The binder covered a surface of the Rhodobacterales tail assembly chaperone formed by two helical stretches and their adjoining loops. One stretch carried a cluster of acidic side chains beside a leucine and a phenylalanine. The other was largely hydrophobic and led into a loop bearing another phenylalanine and an aspartate.

Target sequence: MANKVRGQIAADFEGEKINLLLSTNAICELEDAADLPIDEFLDKFSEGRKPRMKDLRLLFWALMLGERPKATVEEAGALIDGLRGDHERIMTEAIMAAFPDASEAGDGEPGK

Starting binder sequence: SEIALVVFSMLVNKFVNAGEERAKKVAERIRKHIERQSPETVERMYRQGERQDPEAMELVRRYLYENQ

This 68-residue minibinder laid helix 1 across both stretches, set helix 2 against the acidic cluster, and reached the loops with helix 3. All structures here, like all gains, losses and unchanged outcomes, were estimated by computation rather than measured. Each candidate added mutations to the best binder so far, the incumbent, and was compared with it.

## Candidate 1

Met10→Leu in helix 1 and His33→Met in helix 2 were predicted to improve binding greatly, and both were carried forward. Leu10 kept methionine's contacts with target Asp39 and Phe99, perhaps benefiting from a less flexible side chain. Met33 gave up a hydrogen bond to target Asp43. Elsewhere, binder Leu11 gained contact with target Asp39, and binder Arg36 a hydrogen bond to target Ser46. Neither mutation could be credited alone.

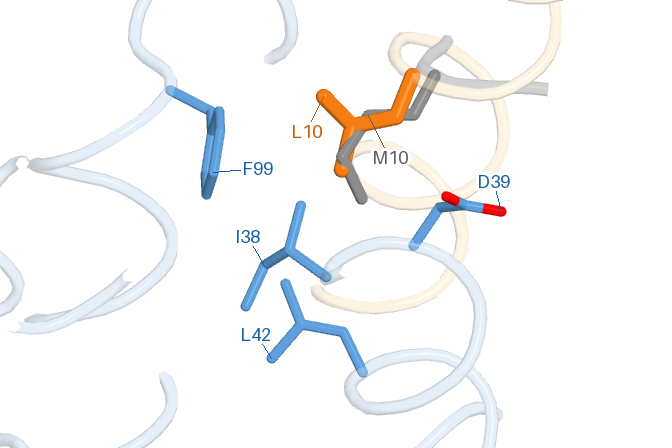
Met10→Leu, with the old side chain gray, the new one orange, and target Ile38, Asp39, Leu42 and Phe99 blue. In every panel, a dashed line is a polar contact in that particular model; only those that persist from model to model count as bonds in the text.

## Candidate 2

Glu2→Arg and Leu5→Ser in helix 1, with Ser38→Thr in a loop, gave a poorer predicted binder. Position 2 stayed against target Met96 but left Thr92, while the other two sites remained marginal to the interface. Serine favors helices less than leucine does, which may have contributed.

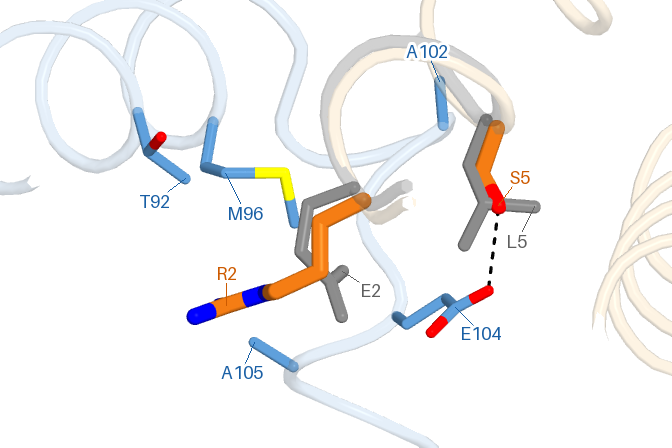
Glu2→Arg and Leu5→Ser near target Thr92, Met96 and Ala102.

## Candidate 3

With Lys14→His in helix 1 and Ser38→Arg in the loop, predicted affinity was lower. Lysine's salt bridge to target Asp39 became a hydrogen bond from the mostly uncharged histidine. Arg38 formed a new salt bridge to target Glu47, apparently without compensating.

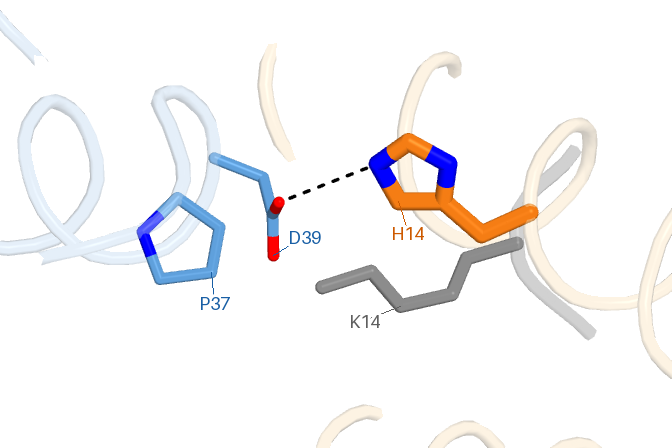
Lys14→His beside target Pro37 and Asp39.

## Candidate 4

Ser1→Arg at the N-terminus, with Ile3→Tyr and Lys14→Tyr in helix 1, was predicted to impair binding severely. The binder could not be placed reliably, leaving its new contacts unknown. Ile3 had rested against target Phe45 and Ile95, where tyrosine may have been too bulky, and Tyr14 lacked the charge that had paired with target Asp39.

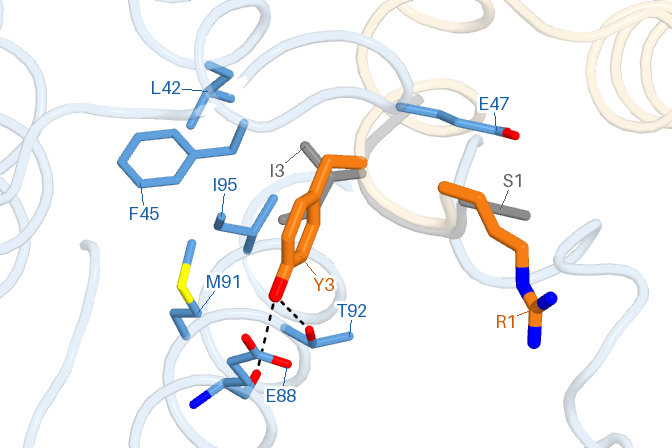
Ile3→Tyr and Ser1→Arg with target Phe45, Glu47 and Ile95.

## Candidate 5

Ile3→Thr in helix 1 and Arg29→Leu in helix 2 were predicted to be strongly deleterious, and no dependable pose emerged. Threonine offered less nonpolar surface to target Phe45 and Ile95, while leucine could not replace arginine's salt bridges to target Asp39 and Glu40. Either loss might have been responsible.

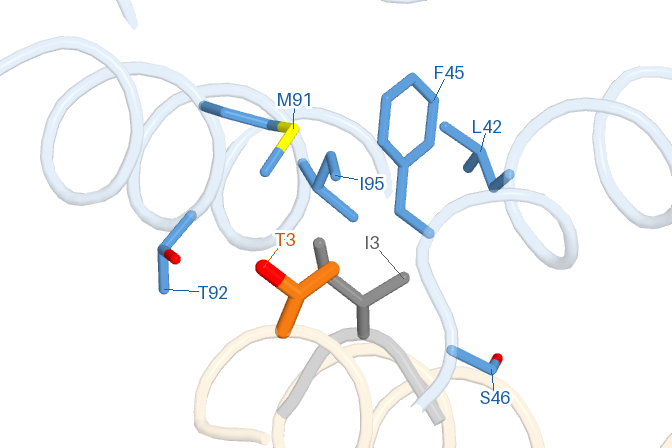
Ile3→Thr among target Phe45, Met91 and Ile95.

## Candidate 6

Together, Arg36→Asn in helix 2 and Thr41→Tyr in helix 3 were predicted to destabilize the complex. Arg36 had made a salt bridge to target Asp43 and a hydrogen bond to Ser46, and Thr41 a hydrogen bond to target Glu47. Neither replacement held a lasting contact, the neutral asparagine probably being too short.

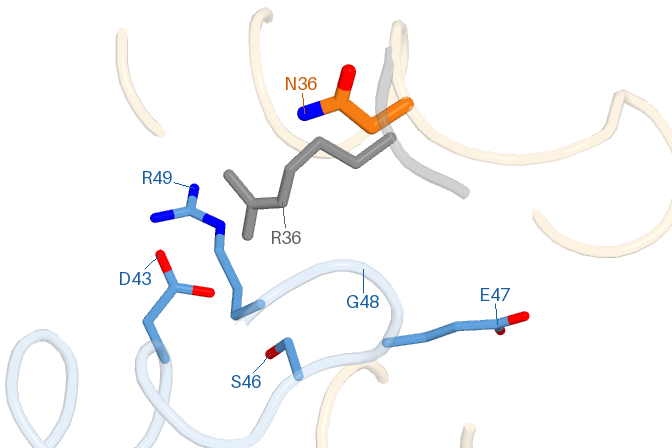
Arg36→Asn facing target Asp43, Ser46 and Arg49.

## Candidate 7

Ser9→Lys and Val16→Ala in helix 1, with Met33→Leu in helix 2, produced a better predicted binder, which became the incumbent. Position 9 moved its contact from target Ala102 to Asp101, plausibly a good neighbor for a positive charge. Position 16 stayed off the interface, and Leu33 only grazed it. Binder Arg36 gained a hydrogen bond to the backbone of target Glu47, while binder Thr41 lost its bond to that residue.

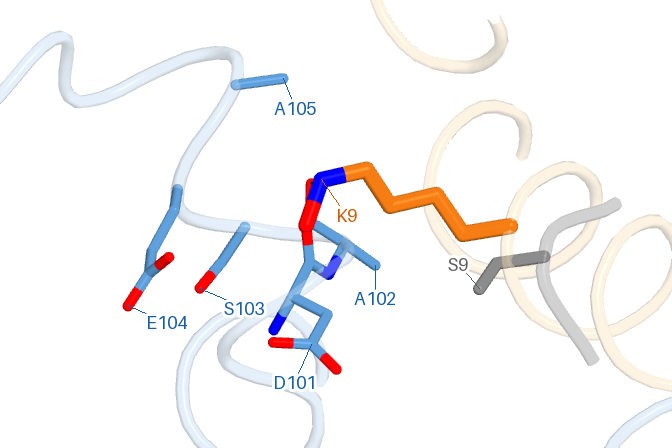
Ser9→Lys alongside target Asp101 and Ala102.

## Candidate 8

Predicted affinity after Arg36→Phe in helix 2 and Arg51→Val in helix 3 was much lower. The binder's placement became uncertain. Arg51 had scarcely reached the target, so the likelier cause was Phe36, whose ring could not reproduce arginine's polar bonds to target Asp43, Ser46 and Glu47.

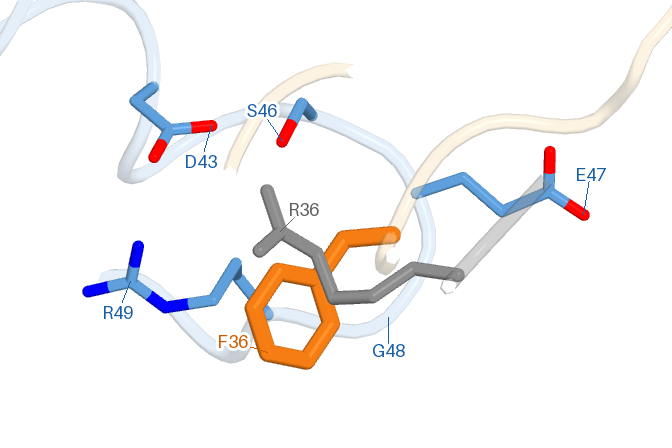
Arg36→Phe, overlaid on the incumbent's pose, with target Asp43, Ser46 and Glu47.

## Candidate 9

Glu2→Asp in helix 1 and Thr41→Val in helix 3 were predicted to be roughly neutral and were not kept. The shorter Asp2 retained target Met96 but lost Thr92, Val41 gave up a faint contact with target Glu47, and binder Ile3 picked up target Met91. The lost contacts seemed to matter little.

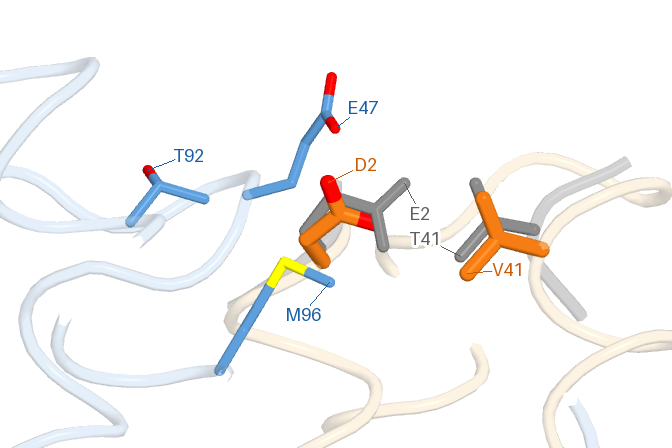
Glu2→Asp and Thr41→Val with target Glu47, Thr92 and Met96.

## Candidate 10

Leu11→Gln in helix 1 and Arg44→Glu in helix 3 were predicted to be beneficial, and this candidate took over as incumbent. Leucine had merely leaned on target Asp39, whereas glutamine's amide added a hydrogen bond, a likely better match for a carboxylate. Glu44 lost arginine's glancing contact with target Gly106. New salt bridges joined binder Lys14 to target Glu40 and binder Arg51 to target Asp101, although binder Arg29 lost its bridge to target Asp39. Either mutation could have contributed.

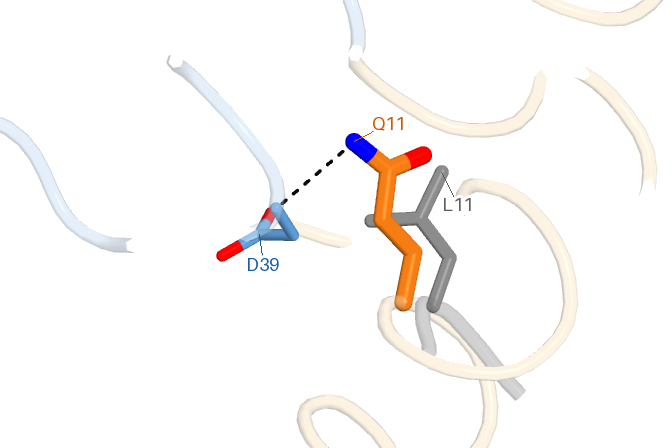
Leu11→Gln next to target Asp39.

## Candidate 11

Two helix 1 mutations, Lys9→Glu and Leu10→Ala, made a far poorer predicted binder. Lys9 had by then formed a salt bridge with target Asp101, and glutamate put like charges together instead. The small Ala10 no longer reached target Phe99, and binder Gln11 lost hold of target Asp39. Repulsion and lost packing probably both counted.

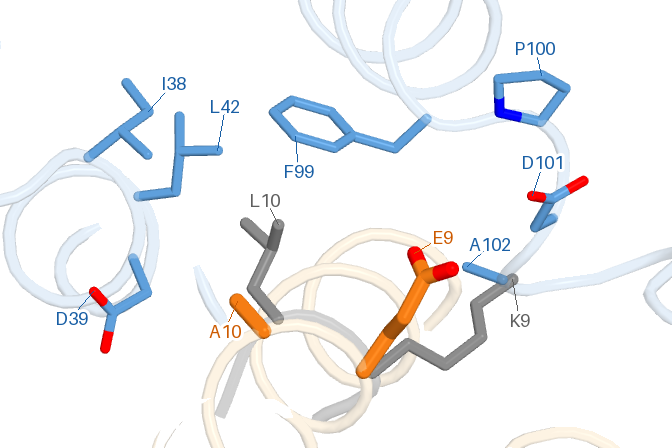
Lys9→Glu and Leu10→Ala near target Asp39, Phe99 and Asp101.

## Candidate 12

Ile3→His in helix 1 and Arg36→His in helix 2 were predicted to destabilize the complex greatly. No trustworthy arrangement was found. Histidine was presumably too polar for target Phe45, Met91 and Ile95, and too short and weakly charged to stand in for arginine at target Asp43.

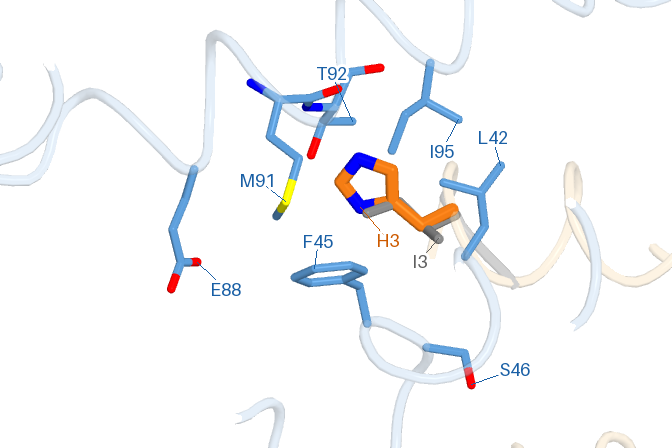
Ile3→His, overlaid on the incumbent's pose, with target Phe45, Met91 and Ile95.

## Candidate 13

Glu2→Arg in helix 1 and Ser38→Asn in the loop left predicted affinity about the same, so the incumbent stayed. Arg2 lay against target Thr92 and Met96 as glutamate had, suggesting that charge mattered little there. Asn38 added only a brush with target Glu47.

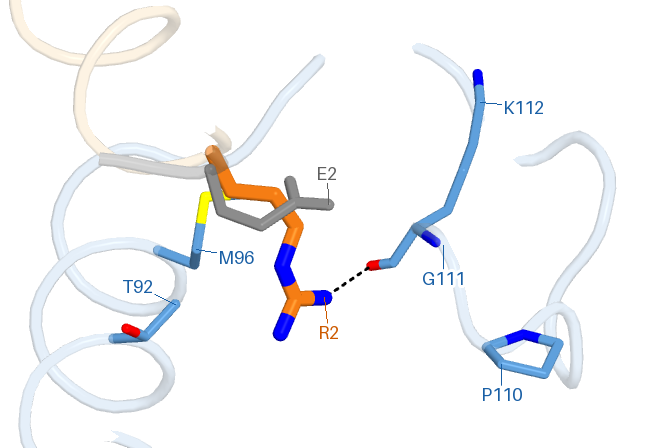
Glu2→Arg beside target Thr92 and Met96.

## Candidate 14

Ile3→Leu in helix 1 and Arg29→Asn in helix 2 were predicted to impair binding sharply. Leu3 kept target Phe45 and Ile95 but lost Met91, and Asn29 lost the salt bridge to target Glu40. Side-chain shape may have mattered at position 3, though the missing charge could equally explain the result.

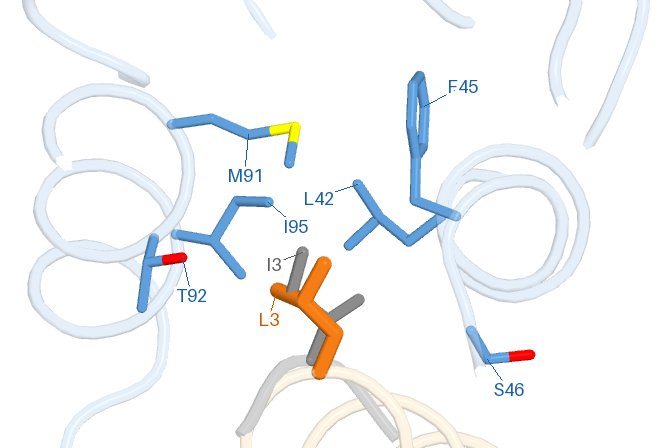
Ile3→Leu amid target Phe45, Met91 and Ile95.

## Candidate 15

For Ala4→Gln in helix 1 with Leu33→Val in helix 2, predicted affinity was lower. Position 4, previously peripheral, gained a hydrogen bond to the backbone of target Glu47. However, Val33 no longer skimmed target Ser46, and binder Arg36 lost its hydrogen bond there. That loss, or valine's weaker helix preference, may have outweighed the gain.

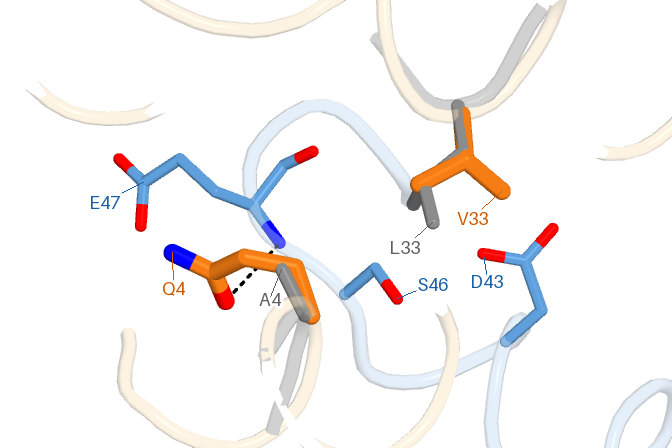
Ala4→Gln and Leu33→Val with target Asp43, Ser46 and Glu47.

## Candidate 16

Combining Val7→Arg in helix 1 with Arg51→Gly in helix 3 was predicted to be highly deleterious, and the pose was unresolved. Val7 had nestled against target Leu42 and Asp43, where arginine probably lacked room despite the nearby acids. Glycine could not bridge to target Asp101 and may also have loosened its helix.

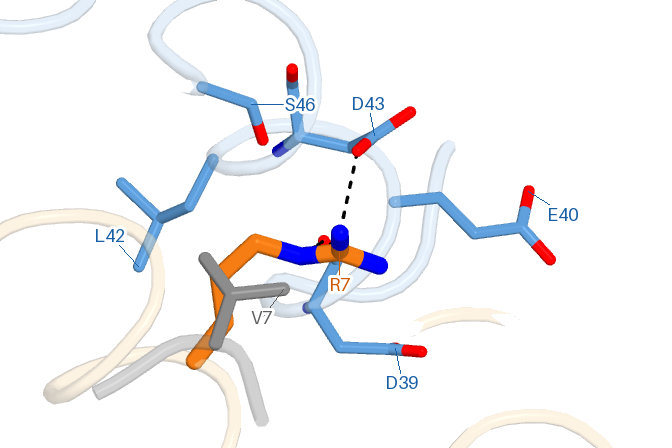
Val7→Arg near target Asp39, Leu42 and Asp43.

## Candidate 17

Glu2→Val and Ala4→Met, both in helix 1, yielded a much poorer predicted binder. Val2 kept only target Met96, while Met4 pressed on target Ser46, which alanine had hardly reached. The binder shifted, and its Lys9 and Arg51 both lost their salt bridges to target Asp101. Added bulk at position 4 may have driven the movement.

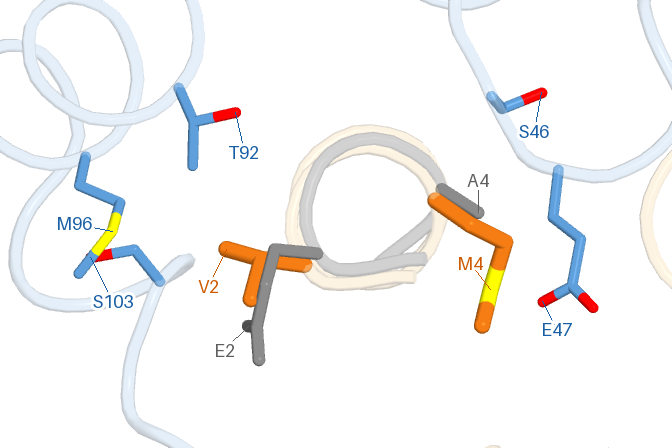
Glu2→Val and Ala4→Met with target Ser46, Thr92 and Met96.

## Candidate 18

With Glu2→Asp and Val7→Ile in helix 1 and Arg51→Glu in helix 3, predicted affinity was far lower. Asp2 lost target Thr92, a change tolerated in candidate 9, and Ile7 kept valine's contacts with target Leu42 and Asp43. Suspicion therefore fell on Glu51, which lost the salt bridge to target Asp101, although crowding by isoleucine remained possible.

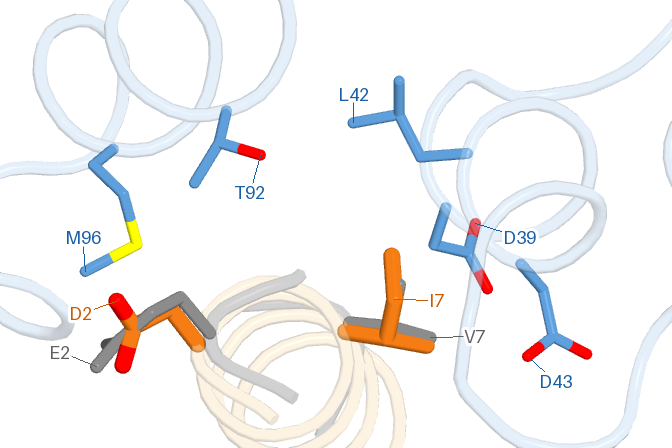
Val7→Ile and Glu2→Asp with target Leu42, Asp43, Thr92 and Met96.

## What the predictions favored

Candidate 10 was the best overall, and a far better predicted binder than the starting design. Its net mutations were Ser9→Lys, Met10→Leu, Leu11→Gln, Val16→Ala, His33→Leu and Arg44→Glu.

Final binder sequence: SEIALVVFKLQVNKFANAGEERAKKVAERIRKLIERQSPETVEEMYRQGERQDPEAMELVRRYLYENQ

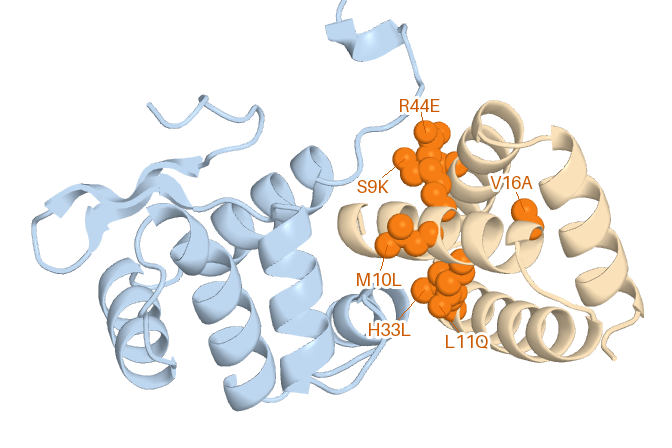
The final complex, with the target pale blue, the binder pale orange, and side chains that differ from the start as orange spheres.

Because mutations always came in groups, the preferences of single positions remained inferences. The predictions favored a closely fitted aliphatic face on binder helix 1: Ile3 against target Phe45, Met91 and Ile95; Val6 against target Ile95, Met96 and Phe99; a compact Val7 against target Leu42; and Leu10 reaching target Phe99.

Around that face, they favored positive charges and hydrogen-bond donors with enough reach for the target's acids. Binder Gln11, Lys14 and Arg29 covered target Asp39 and Glu40, binder Arg36 engaged target Asp43 and the following loop, and binder Lys9 and Arg51 shared target Asp101. Binder position 2 was more permissive about charge.

The predictions argued against aromatic or polar replacements for binder Ile3, extra bulk at positions 4 and 7, a smaller side chain at 10, removal of the positive charge at 14, 29 or 36, and acidic side chains at 9 or 51.